Side-chain replacements in an antibody Fv directed at Gsl3590

A lysine, set on a strand between a glutamate and an arginine, is the most distinctive residue of the site considered here on the bacterial protein Gsl3590. The site also takes in helical surface bearing both kinds of charge, and a proline-rich loop. The binder is an antibody Fv with heavy (HC) and light (LC) chains. All structures and changes in binding described here are computed, not measured.

Target sequence: MMRIVEEALGCKWSLEILNQVRRGVHRPGALARSLDGLSTKVLNDRLGEFVRYGLLEKRSYPEIPPHVEYTLTDFGRRFVDVLDSIEQLQREVSDPEK

Starting design: VH: QVQLQQPGAELVMPGASVKLSCKASGYTFTKFLIHWVKQRPGEGLEWIGEINTLTDRTNDNQKFKGKATLTVDKSSSTAYMQLSSLTSEDSAVYYCARSHDSPSSPDTMAYWGQGTSVTVSS VL: DIQMTQSPSSLSASLGGKVTITCKASQDIEDLLAWYQHKPGKGPRLLIHYADDLEPGIPSRFSGSGSGRDYSFSISNLEPVDIATYYCLQTFYGSTFGAGTKLELK

Folding the sequences together gives this model.
Amino acid sequence: MMRIVEEALGCKWSLEILNQVRRGVHRPGALARSLDGLSTKVLNDRLGEFVRYGLLEKRSYPEIPPHVEYTLTDFGRRFVDVLDSIEQLQREVSDPEK
Amino acid sequence: QVQLQQPGAELVMPGASVKLSCKASGYTFTKFLIHWVKQRPGEGLEWIGEINTLTDRTNDNQKFKGKATLTVDKSSSTAYMQLSSLTSEDSAVYYCARSHDSPSSPDTMAYWGQGTSVTVSS
Amino acid sequence: DIQMTQSPSSLSASLGGKVTITCKASQDIEDLLAWYQHKPGKGPRLLIHYADDLEPGIPSRFSGSGSGRDYSFSISNLEPVDIATYYCLQTFYGSTFGAGTKLELK
């Protein structure tokens, strides 16, 4: 558990990729286009880790041309919700107007 | 060191089923995928499918739908492949393999067992 | 499904020489391509992953290159231990091996 949090929090792209997947962006090409400056190799790196830790599921579609999609698992949705709560607390601490 | 231990041989009857084992050691079993690969005598390598050892979800080659069923036992760090309704076409060497350490190549088969030779007798 | 066309199916080459094997995918596979060495009686051995990343412990005389649909694998300074069958593997959509290339020394 703590190692999963370290991996997710240790890279800017991790949270942004997970949030795009939550918003319905499921194809690797679309994910790369949705995040300026994200290389395909970094994207594949992050997606591979998210599948490995059970946050995402890779699904294969035998259409023409065949394609793949990445979707949040039940665990992945709960994980992102926890990270959202942590991020909200961070903003509250950093807000000088209080 | 990563090791995948497979039995060397299985002799089975046509129409029967066989359950092949792949015992993993030297790493955290639930962190990596396990793949299965078939090679018939004199032929090339053929991917059967993969299983996520944490979530139990599989991604299978459609050619093997109904033939191969992938499972894991997390408590013994062992992956299994069951082959059903055996015919002579199923006589082959079957390898298990673990996915790569590098997240850039998450589905690449990096560590391999020595293979189990399945012979479907007449 | 993604088809992998591997060429040639067999090679005969001299010690100390150089050989090149190619794989062409039926679609862009985004560098998700690996190369394997397979000797009878042993499990396959991963040589190269992500098109051109050499595995630890693999001699630098092995190399990979390519992108998109077109990938190449080379062995320089051929040695007797290099006698084997070589396979490419795509992992972009499912997994597909090439048909293999049997390497023999003259």
């Amino acid at each position: 558990m703590m190692r999963i949090v370290e991996e997710a929090l240790g890279c800017k792209w991790s949270l942004e990729i997970l949030n795009q997947v939550r918003r319905g962006v499921h194809r690797p090409g679309a994910l790369a286009r949705s995040l300026d400056g994200l290389s395909t190799k970094v994207l594949n790196d992050r997606l591979g880790e998210f599948v490995r830790y059970g946050l995402l599921e890779k699904r294969s579609y035998p259409e023409i041309p065949p394609h793949v999609e990445y979707t949040l698992t039940d665990f992945g949705r709960r994980f992102v919700d926890v990270l959202d709560s942590i991020e909200q607390l961070q903003r509250e601490v950093s807000d000088p107007e209080k | 060191q990563v090791q995948l231990q497979q039995p060397g041989a299985e002799l089975v009857m046509p129409g029967a089923s066989v359950k092949l084992s792949c015992k993993a050691s030297g790493y955290t079993f639930t962190k990596f995928l396990i793949h299965w690969v078939k090679q018939r005598p004199g032929e090339g390598l053929e991917w059967i499918g993969e299983i996520n050892t944490l979530t139990d979800r599989t991604n299978d080659n459609q050619k093997f739908k109904g033939k191969a069923t992938l499972t894991v036992d997390k408590s013994s760090s062992t992956a299994y492949m069951q082959l059903s309704s055996l015919t002579s076409e199923d006589s082959a060497v079957y390898y298990c393999a673990r996915s790569h350490d590098s997240p850039s190549s998450p589905d690449t088969m990096a560590y391999w067992g020595q293979g189990t030779s399945v012979t479907v007798s007449s | 499904d993604i088809q992998m066309t591997q060429s040639p199916s067999s090679l005969s080459a001299s010690l100390g020489g150089k050989v090149t094997i190619t794989c062409k995918a039926s679609q862009d596979i985004e560098d998700l391509l690996a190369w394997y060495q397979h000797k009878p009686g042993k499990g396959p051995r991963l040589l190269i992953h992500y098109a051109d990343d050499l595995e630890p412990g693999i001699p630098s005389r092995f190399s990979g290159s390519g992108s998109g649909r077109d990938y190449s694998f080379s062995i320089s300074n051929l040695e007797p231990v290099d006698i084997a069958t070589y396979y490419c593997l795509q992992t972009f959509y499912g997994s597909t091996f090439g048909a293999g290339t049997k390497l023999e020394l003259k």

Residues are numbered sequentially along each chain, not by an antibody convention, and those without an HC or LC label belong to the target. Each trial modifies the best design so far, called the reference, and is compared with it. The first reference is the starting design, which has no reliably modelled position on the target.

Trial 1. The predicted consequence of LC Gly94→Tyr is essentially unchanged binding. The replacement puts a large aromatic ring into CDR-L3 where there was no side chain, and restricts a flexible backbone. The Fv still cannot be placed with confidence, so no contact can be assigned to the tyrosine, and the starting design remains the reference.

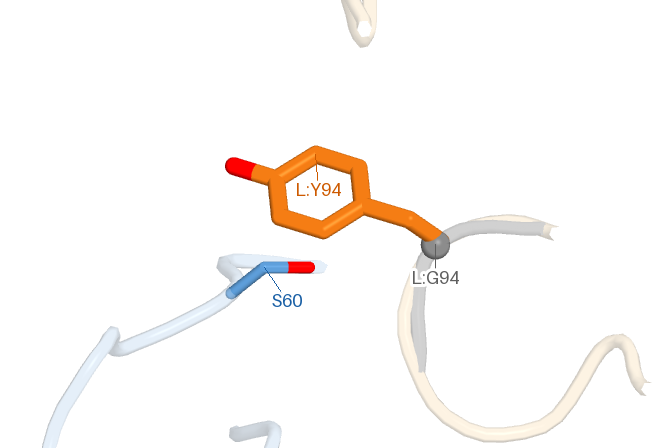
LC Gly94→Tyr is shown near target Ser60, with the old residue in gray, the new side chain in orange and the target in blue. Only one of the repeated predictions is pictured each time, with dashes for its possible hydrogen bonds; the text counts only contacts that most of the models share.

Trial 2. If LC Leu32→Phe + LC Phe92→Tyr is tested, it should come out behind the reference. The first replacement exchanges a branched side chain for a flat ring in CDR-L1, and the second adds a hydroxyl to a ring in CDR-L3. Neither design has a dependable orientation on the target, so contacts cannot explain the decline. Both replacements are dropped.

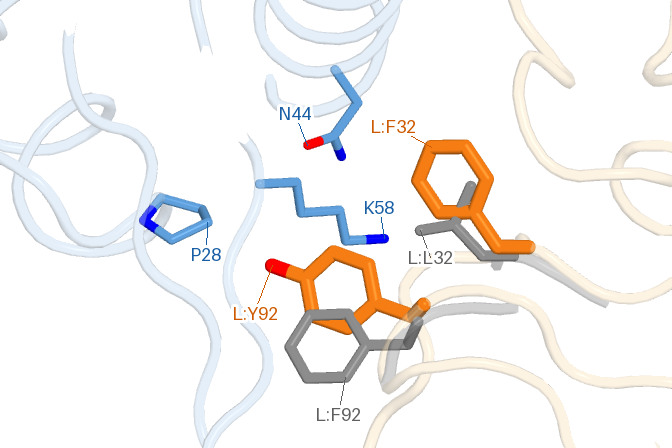
LC Leu32→Phe + LC Phe92→Tyr is shown with target Pro28, Asn44 and Lys58.

Trial 3. The HC Asp101→Arg + LC Phe92→His variant is predicted to bind less strongly than the reference. It reverses a charge in CDR-H3 and gives CDR-L3 a smaller, more polar ring. The docking stays uncertain and the two effects cannot be separated, so the pair is set aside without an evident cause for the loss.

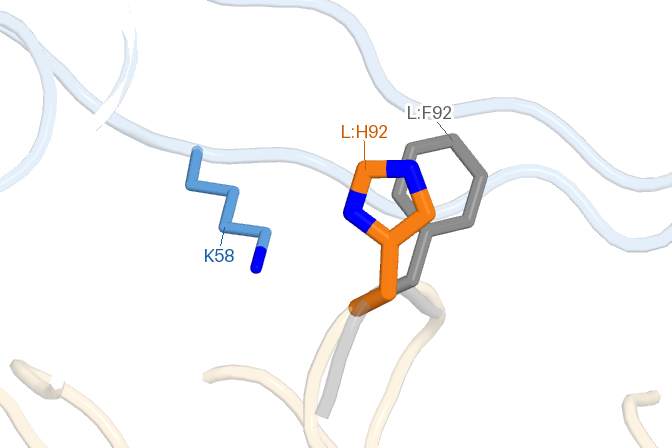
LC Phe92→His is shown with target Lys58.

Trial 4. For HC Leu54→Phe + HC Asp101→His, the computed consequence is weakened binding. CDR-H2 gains aromatic bulk while CDR-H3 loses a negative charge. This is a second unfavorable variant lacking HC Asp101, but each carries another replacement and neither yields a trustworthy complex, so the aspartate's importance is not established. The reference stands.

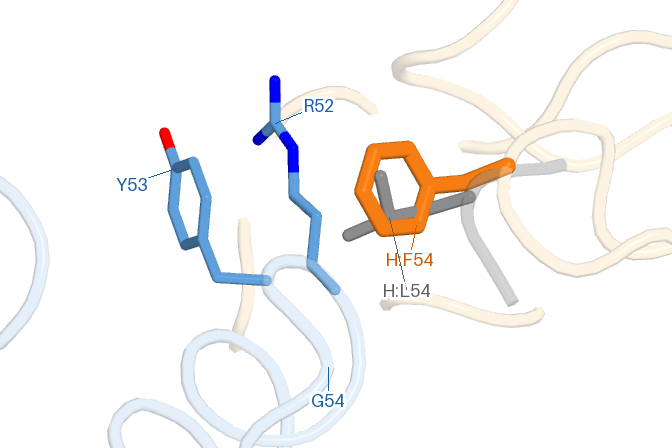
HC Leu54→Phe is shown with target Arg52, Tyr53 and Gly54.

Trial 5. Put to the test, HC Arg57→Lys + HC Pro103→Tyr is expected to fall behind the reference. Lysine preserves the positive charge in CDR-H2, whereas tyrosine adds bulk to CDR-H3 and removes the backbone restraint of proline. The model again settles on no clear arrangement, and neither replacement is kept.

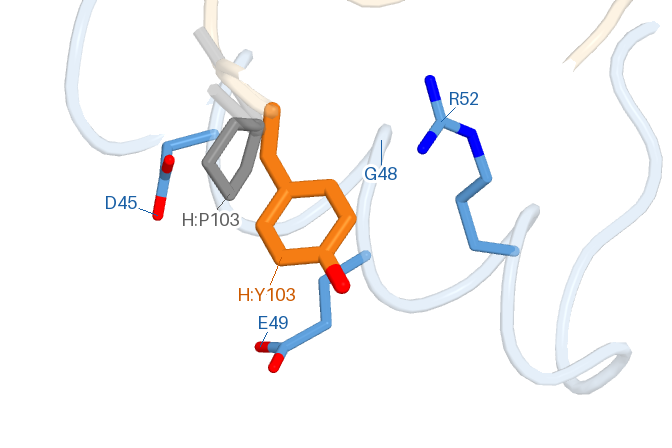
HC Pro103→Tyr is shown with target Asp45, Gly48, Glu49 and Arg52.

Trial 6. When HC Lys31→Glu + LC Gln27→Trp is assessed, its modelled binding is weaker than that of the reference. The pair turns a positive charge negative in CDR-H1 and introduces a large indole into CDR-L1. With the interface still undefined, the loss has no structural explanation, and both are discarded.

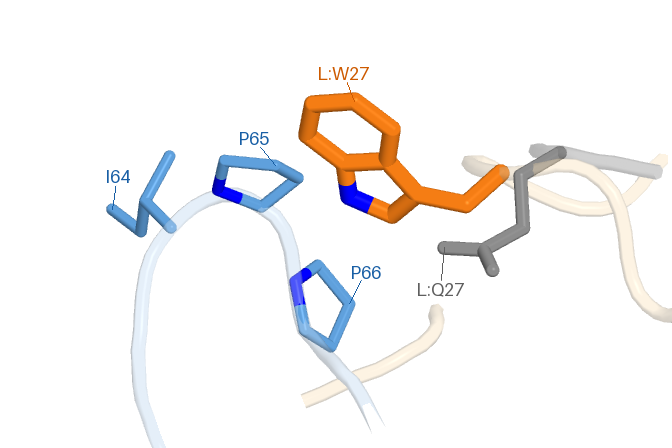
LC Gln27→Trp is shown with target Ile64, Pro65 and Pro66.

Trial 7. The expected consequence of HC Phe32→Tyr + HC Asn52→Ile is weakened binding. A CDR-H1 ring acquires a hydroxyl, and a CDR-H2 amide gives way to a hydrocarbon side chain incapable of hydrogen bonding. No reliable contacts exist to show which matters, and the starting design is retained.

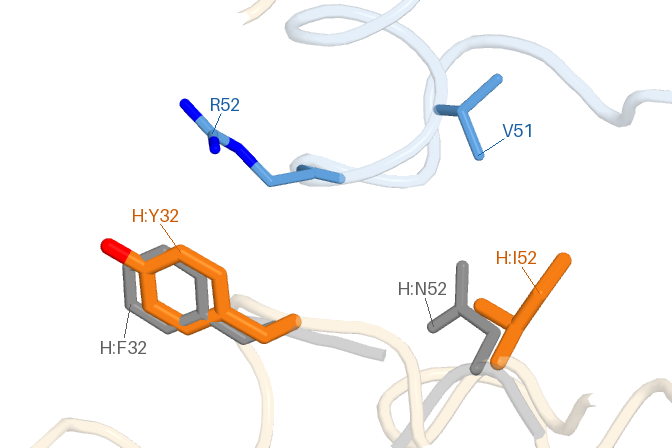
HC Phe32→Tyr + HC Asn52→Ile is shown with target Val51 and Arg52.

Trial 8. If HC Pro106→Phe + LC Gly94→Tyr is tested, it should come out far ahead of the reference. The Fv now adopts a well-defined position. HC Phe106, in CDR-H3, lies against helical Gly48 and Val51, while LC Tyr94 rests on Ser60 of the strand. A glycine leaves an open patch on a helix, and with a valine beside it this plausibly makes a good seat for a nonpolar ring. Because the tyrosine alone made little difference in trial 1, the gain appears to require the phenylalanine, although the two may cooperate. Both enter the new reference.

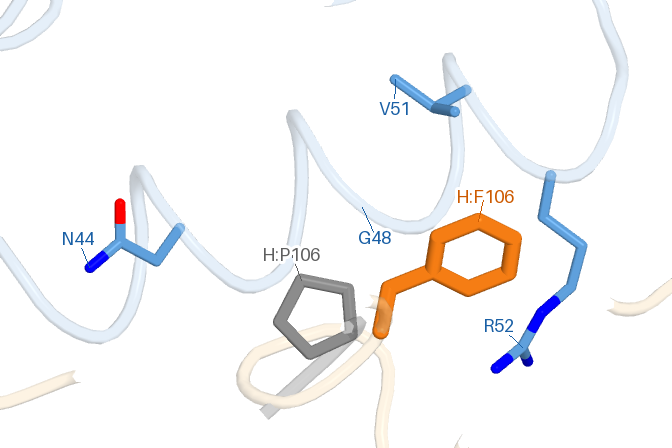
HC Pro106→Phe is shown with target Asn44, Gly48, Val51 and Arg52.

Trial 9. The HC Pro103→Ile variant is computed to bind far less strongly than the reference. The proline fits against Asp45, Gly48 and Glu49 on the same helix, and with isoleucine the complex loses its defined geometry altogether. Since both residues are nonpolar, the likely difference lies in proline's compact ring and its hold on the shape of CDR-H3. The proline stays.

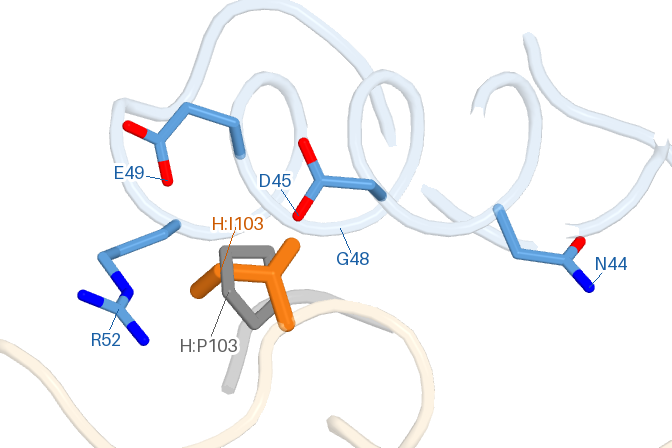
HC Pro103→Ile is shown with target Asn44, Asp45, Gly48, Glu49 and Arg52.

Trial 10. The predicted result of HC Thr30→Glu + LC Tyr50→Trp is that binding is roughly preserved. HC position 30, in CDR-H1, makes no persistent contact in either form. In CDR-L2, the tyrosine leans on Lys41 and hydrogen-bonds to Asn44, whereas the tryptophan covers Thr40, Lys41 and Asn44 but lacks that bond. Broader packing may offset the lost polar interaction. The reference is unchanged.

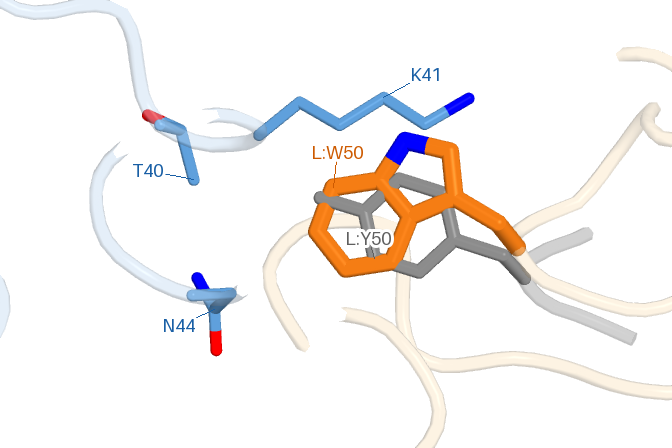
LC Tyr50→Trp is shown with target Thr40, Lys41 and Asn44.

Trial 11. On testing, HC Ser102→Thr + LC Tyr93→Ile is expected to finish ahead of the reference. Serine and threonine alike only graze Arg52 from CDR-H3. The larger change in contacts is in CDR-L3, where the tyrosine spans Ser60, Tyr61, Pro66 and Val68, and the isoleucine sits on Pro66, His67 and Val68. A branched aliphatic group may suit this largely nonpolar patch. Elsewhere, the HC Lys31 backbone gains a hydrogen bond to Arg52, HC Gln62 meets Pro62, and LC Gln27 reaches Pro66. Credit cannot be divided between the replacements, and both are carried forward.

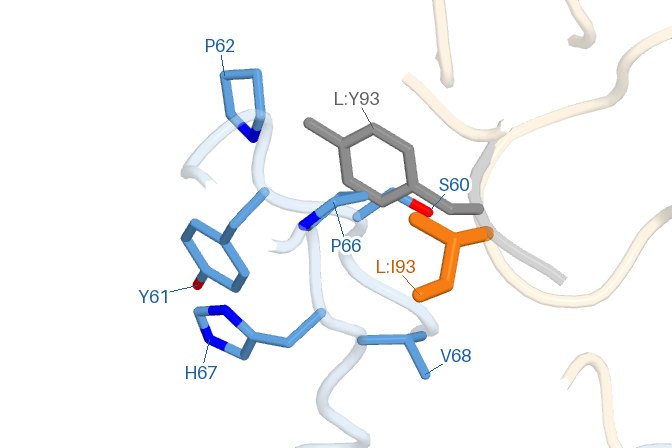
LC Tyr93→Ile is shown with target Ser60, Tyr61, Pro62, Pro66, His67 and Val68.

Trial 12. For the HC Pro103→Glu variant, predicted binding is much weaker than for the reference. Glutamate touches the same three residues as proline and even forms a salt bridge with Arg52, but it brings a negative charge close to Asp45 and Glu49. Repulsion probably contributes, yet uncharged isoleucine also fares badly here, so loss of the proline's shape and rigidity is the likelier common cause. The replacement is rejected.

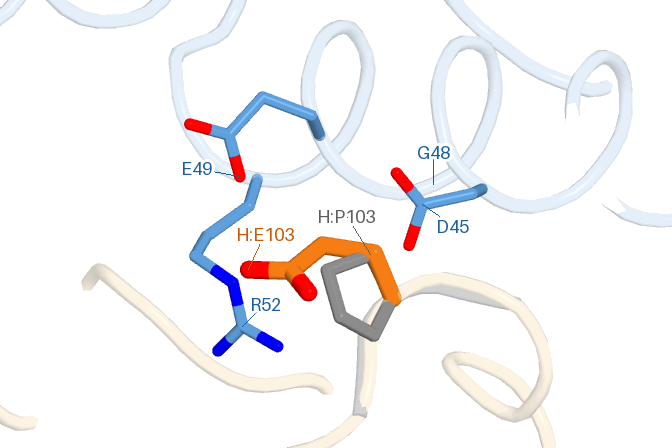
HC Pro103→Glu is shown with target Asp45, Gly48, Glu49 and Arg52.

Trial 13. The computed consequence of HC Arg57→His is strengthened binding. In CDR-H2, the arginine forms a salt bridge with target Glu57 but also lies near the like-charged Arg59. Histidine gives up the bridge, packs against both residues and hydrogen-bonds to the Lys58 backbone. HC Asn52 and HC Thr55 now contact Glu57, and HC Asn59 also bonds to the Lys58 backbone, while the HC Lys31 hydrogen bond and the LC Gln27 contact gained in trial 11 disappear. A shorter, mostly neutral side chain seems to relieve repulsion and let the loop settle against the strand. This variant becomes the reference.

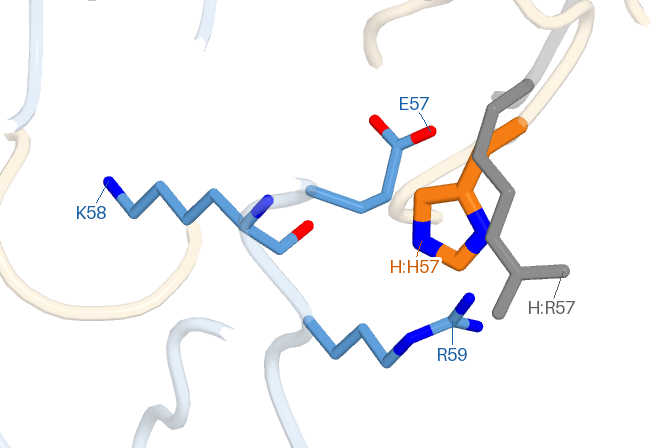
HC Arg57→His is shown with target Glu57, Lys58 and Arg59.

Trial 14. If HC Asp107→Glu + LC Tyr94→His is tested, it should trail the reference. The longer acid in CDR-H3 keeps the salt bridge to Lys58. The histidine still touches Ser60 and Pro62, but loses the tyrosine's contact with Tyr61 and its backbone-mediated hydrogen bonds with Ser60. Nearby, LC Phe92 comes away from Pro28 and Val68. These losses suggest a loosened CDR-L3, although either replacement could be responsible. Neither is adopted.

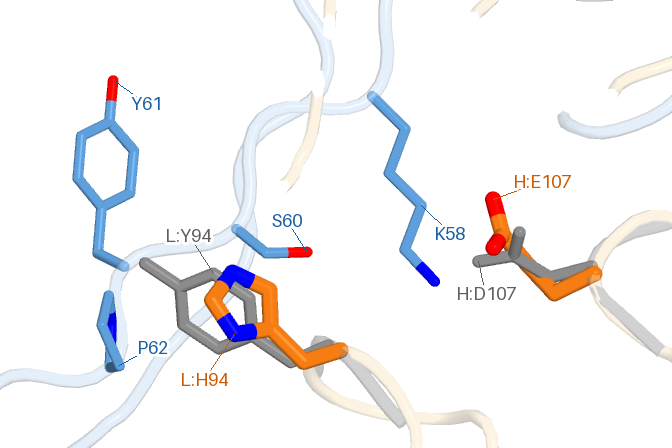
HC Asp107→Glu + LC Tyr94→His is shown with target Lys58, Ser60, Tyr61 and Pro62.

Trial 15. The HC Phe106→Leu + LC Ile93→Tyr variant is modelled as binding less strongly than the reference. Leucine still covers Gly48 and Val51, but touches Arg52 in place of Lys58. The restored tyrosine keeps the isoleucine's partners, adds Ser60 and Tyr61, and hydrogen-bonds to the Tyr61 backbone. Meanwhile, HC Asn52 leaves Glu57 for the Val51 backbone, HC Leu54 meets Tyr53, and HC Lys31 no longer rests on Arg52. The tyrosine's wider reach thus brings no net gain in this pairing, perhaps because the heavy chain sits less well. The reference is kept.

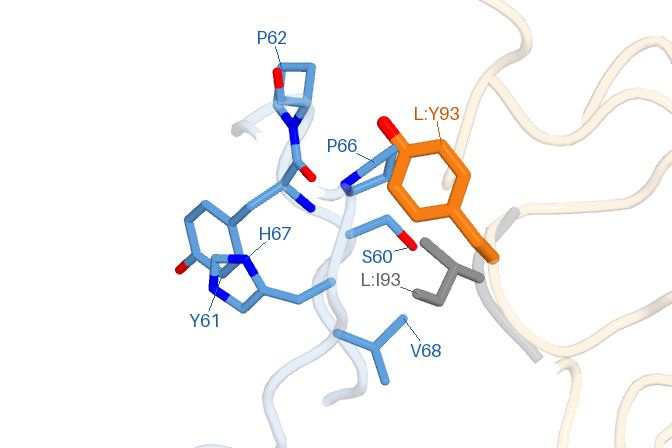
LC Ile93→Tyr is shown with target Ser60, Tyr61, Pro62, Pro66, His67 and Val68.

Trial 16. The predicted consequence of HC His100→Glu + HC Phe106→Gln is greatly weakened binding. HC position 100, in CDR-H3, hydrogen-bonds to Arg52 through its backbone in both designs, and the new acid adds no salt bridge. Glutamine merely brushes Gly48, Val51, Arg52 and Lys58, where phenylalanine packed against all but the arginine. Loss of that nonpolar cover is a plausible cause and agrees with trials 8 and 15, though the added charge may also count. Both replacements are dropped.

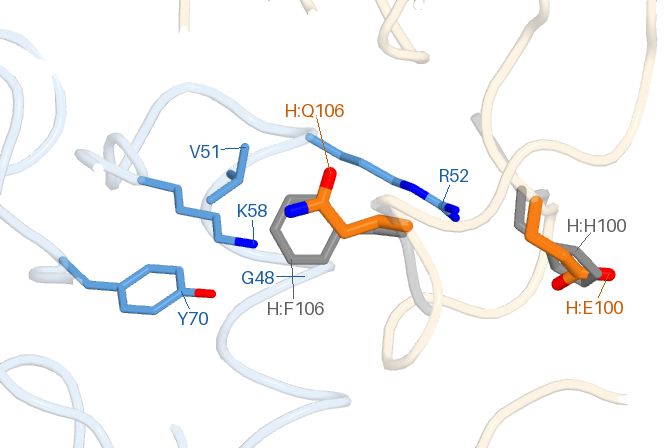
HC His100→Glu + HC Phe106→Gln is shown with target Gly48, Val51, Arg52, Lys58 and Tyr70.

The best design overall is that of trial 13, which combines HC Arg57→His + HC Ser102→Thr + HC Pro106→Phe + LC Tyr93→Ile + LC Gly94→Tyr. Its interface is modelled with confidence, and it is predicted to bind far more strongly than the starting design.

Final design: VH: QVQLQQPGAELVMPGASVKLSCKASGYTFTKFLIHWVKQRPGEGLEWIGEINTLTDHTNDNQKFKGKATLTVDKSSSTAYMQLSSLTSEDSAVYYCARSHDTPSSFDTMAYWGQGTSVTVSS VL: DIQMTQSPSSLSASLGGKVTITCKASQDIEDLLAWYQHKPGKGPRLLIHYADDLEPGIPSRFSGSGSGRDYSFSISNLEPVDIATYYCLQTFIYSTFGAGTKLELK

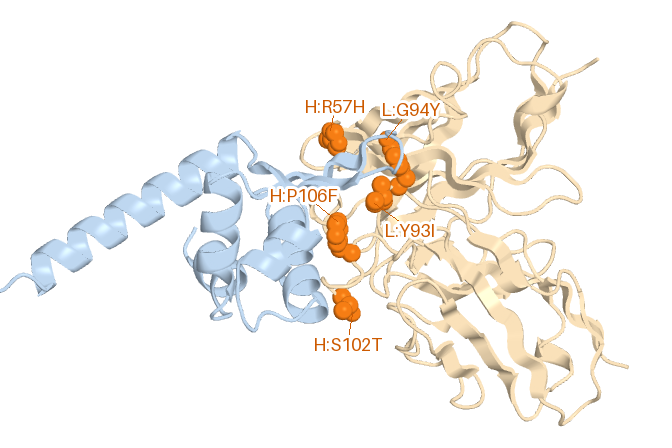
The whole final complex is shown with the target in pale blue, the binder in pale orange and the side chains that differ from the start as orange spheres.

Against the helix of Gsl3590, the predictions favor a compact, rigid proline at HC 103 and an aromatic ring at HC 106, over Gly48 and Val51. Along the strand, they favor a mostly neutral hydrogen-bonding residue at HC 57, with HC Asn52 and HC Thr55 bonding to Glu57 and HC Asp107 pairing with Lys58. In CDR-L3, the preferred combination is LC Phe92 on Pro28 and Val68, LC Ile93 on Pro66 to Val68, and LC Tyr94 along Ser60 to Pro62, though the evidence comes from paired replacements. Backbone hydrogen bonds from CDR-H3 hold Arg52, and LC Asp53 pairs with Lys41 beside LC 50, where either tyrosine or tryptophan seems acceptable. The predictions argue against replacing HC Pro103 and, more tentatively, against shrinking the rings at HC 106 and LC 94. They also discourage buying a salt bridge at the cost of a nearby like charge, whether with an acid beside Asp45 and Glu49 or a base beside Arg59.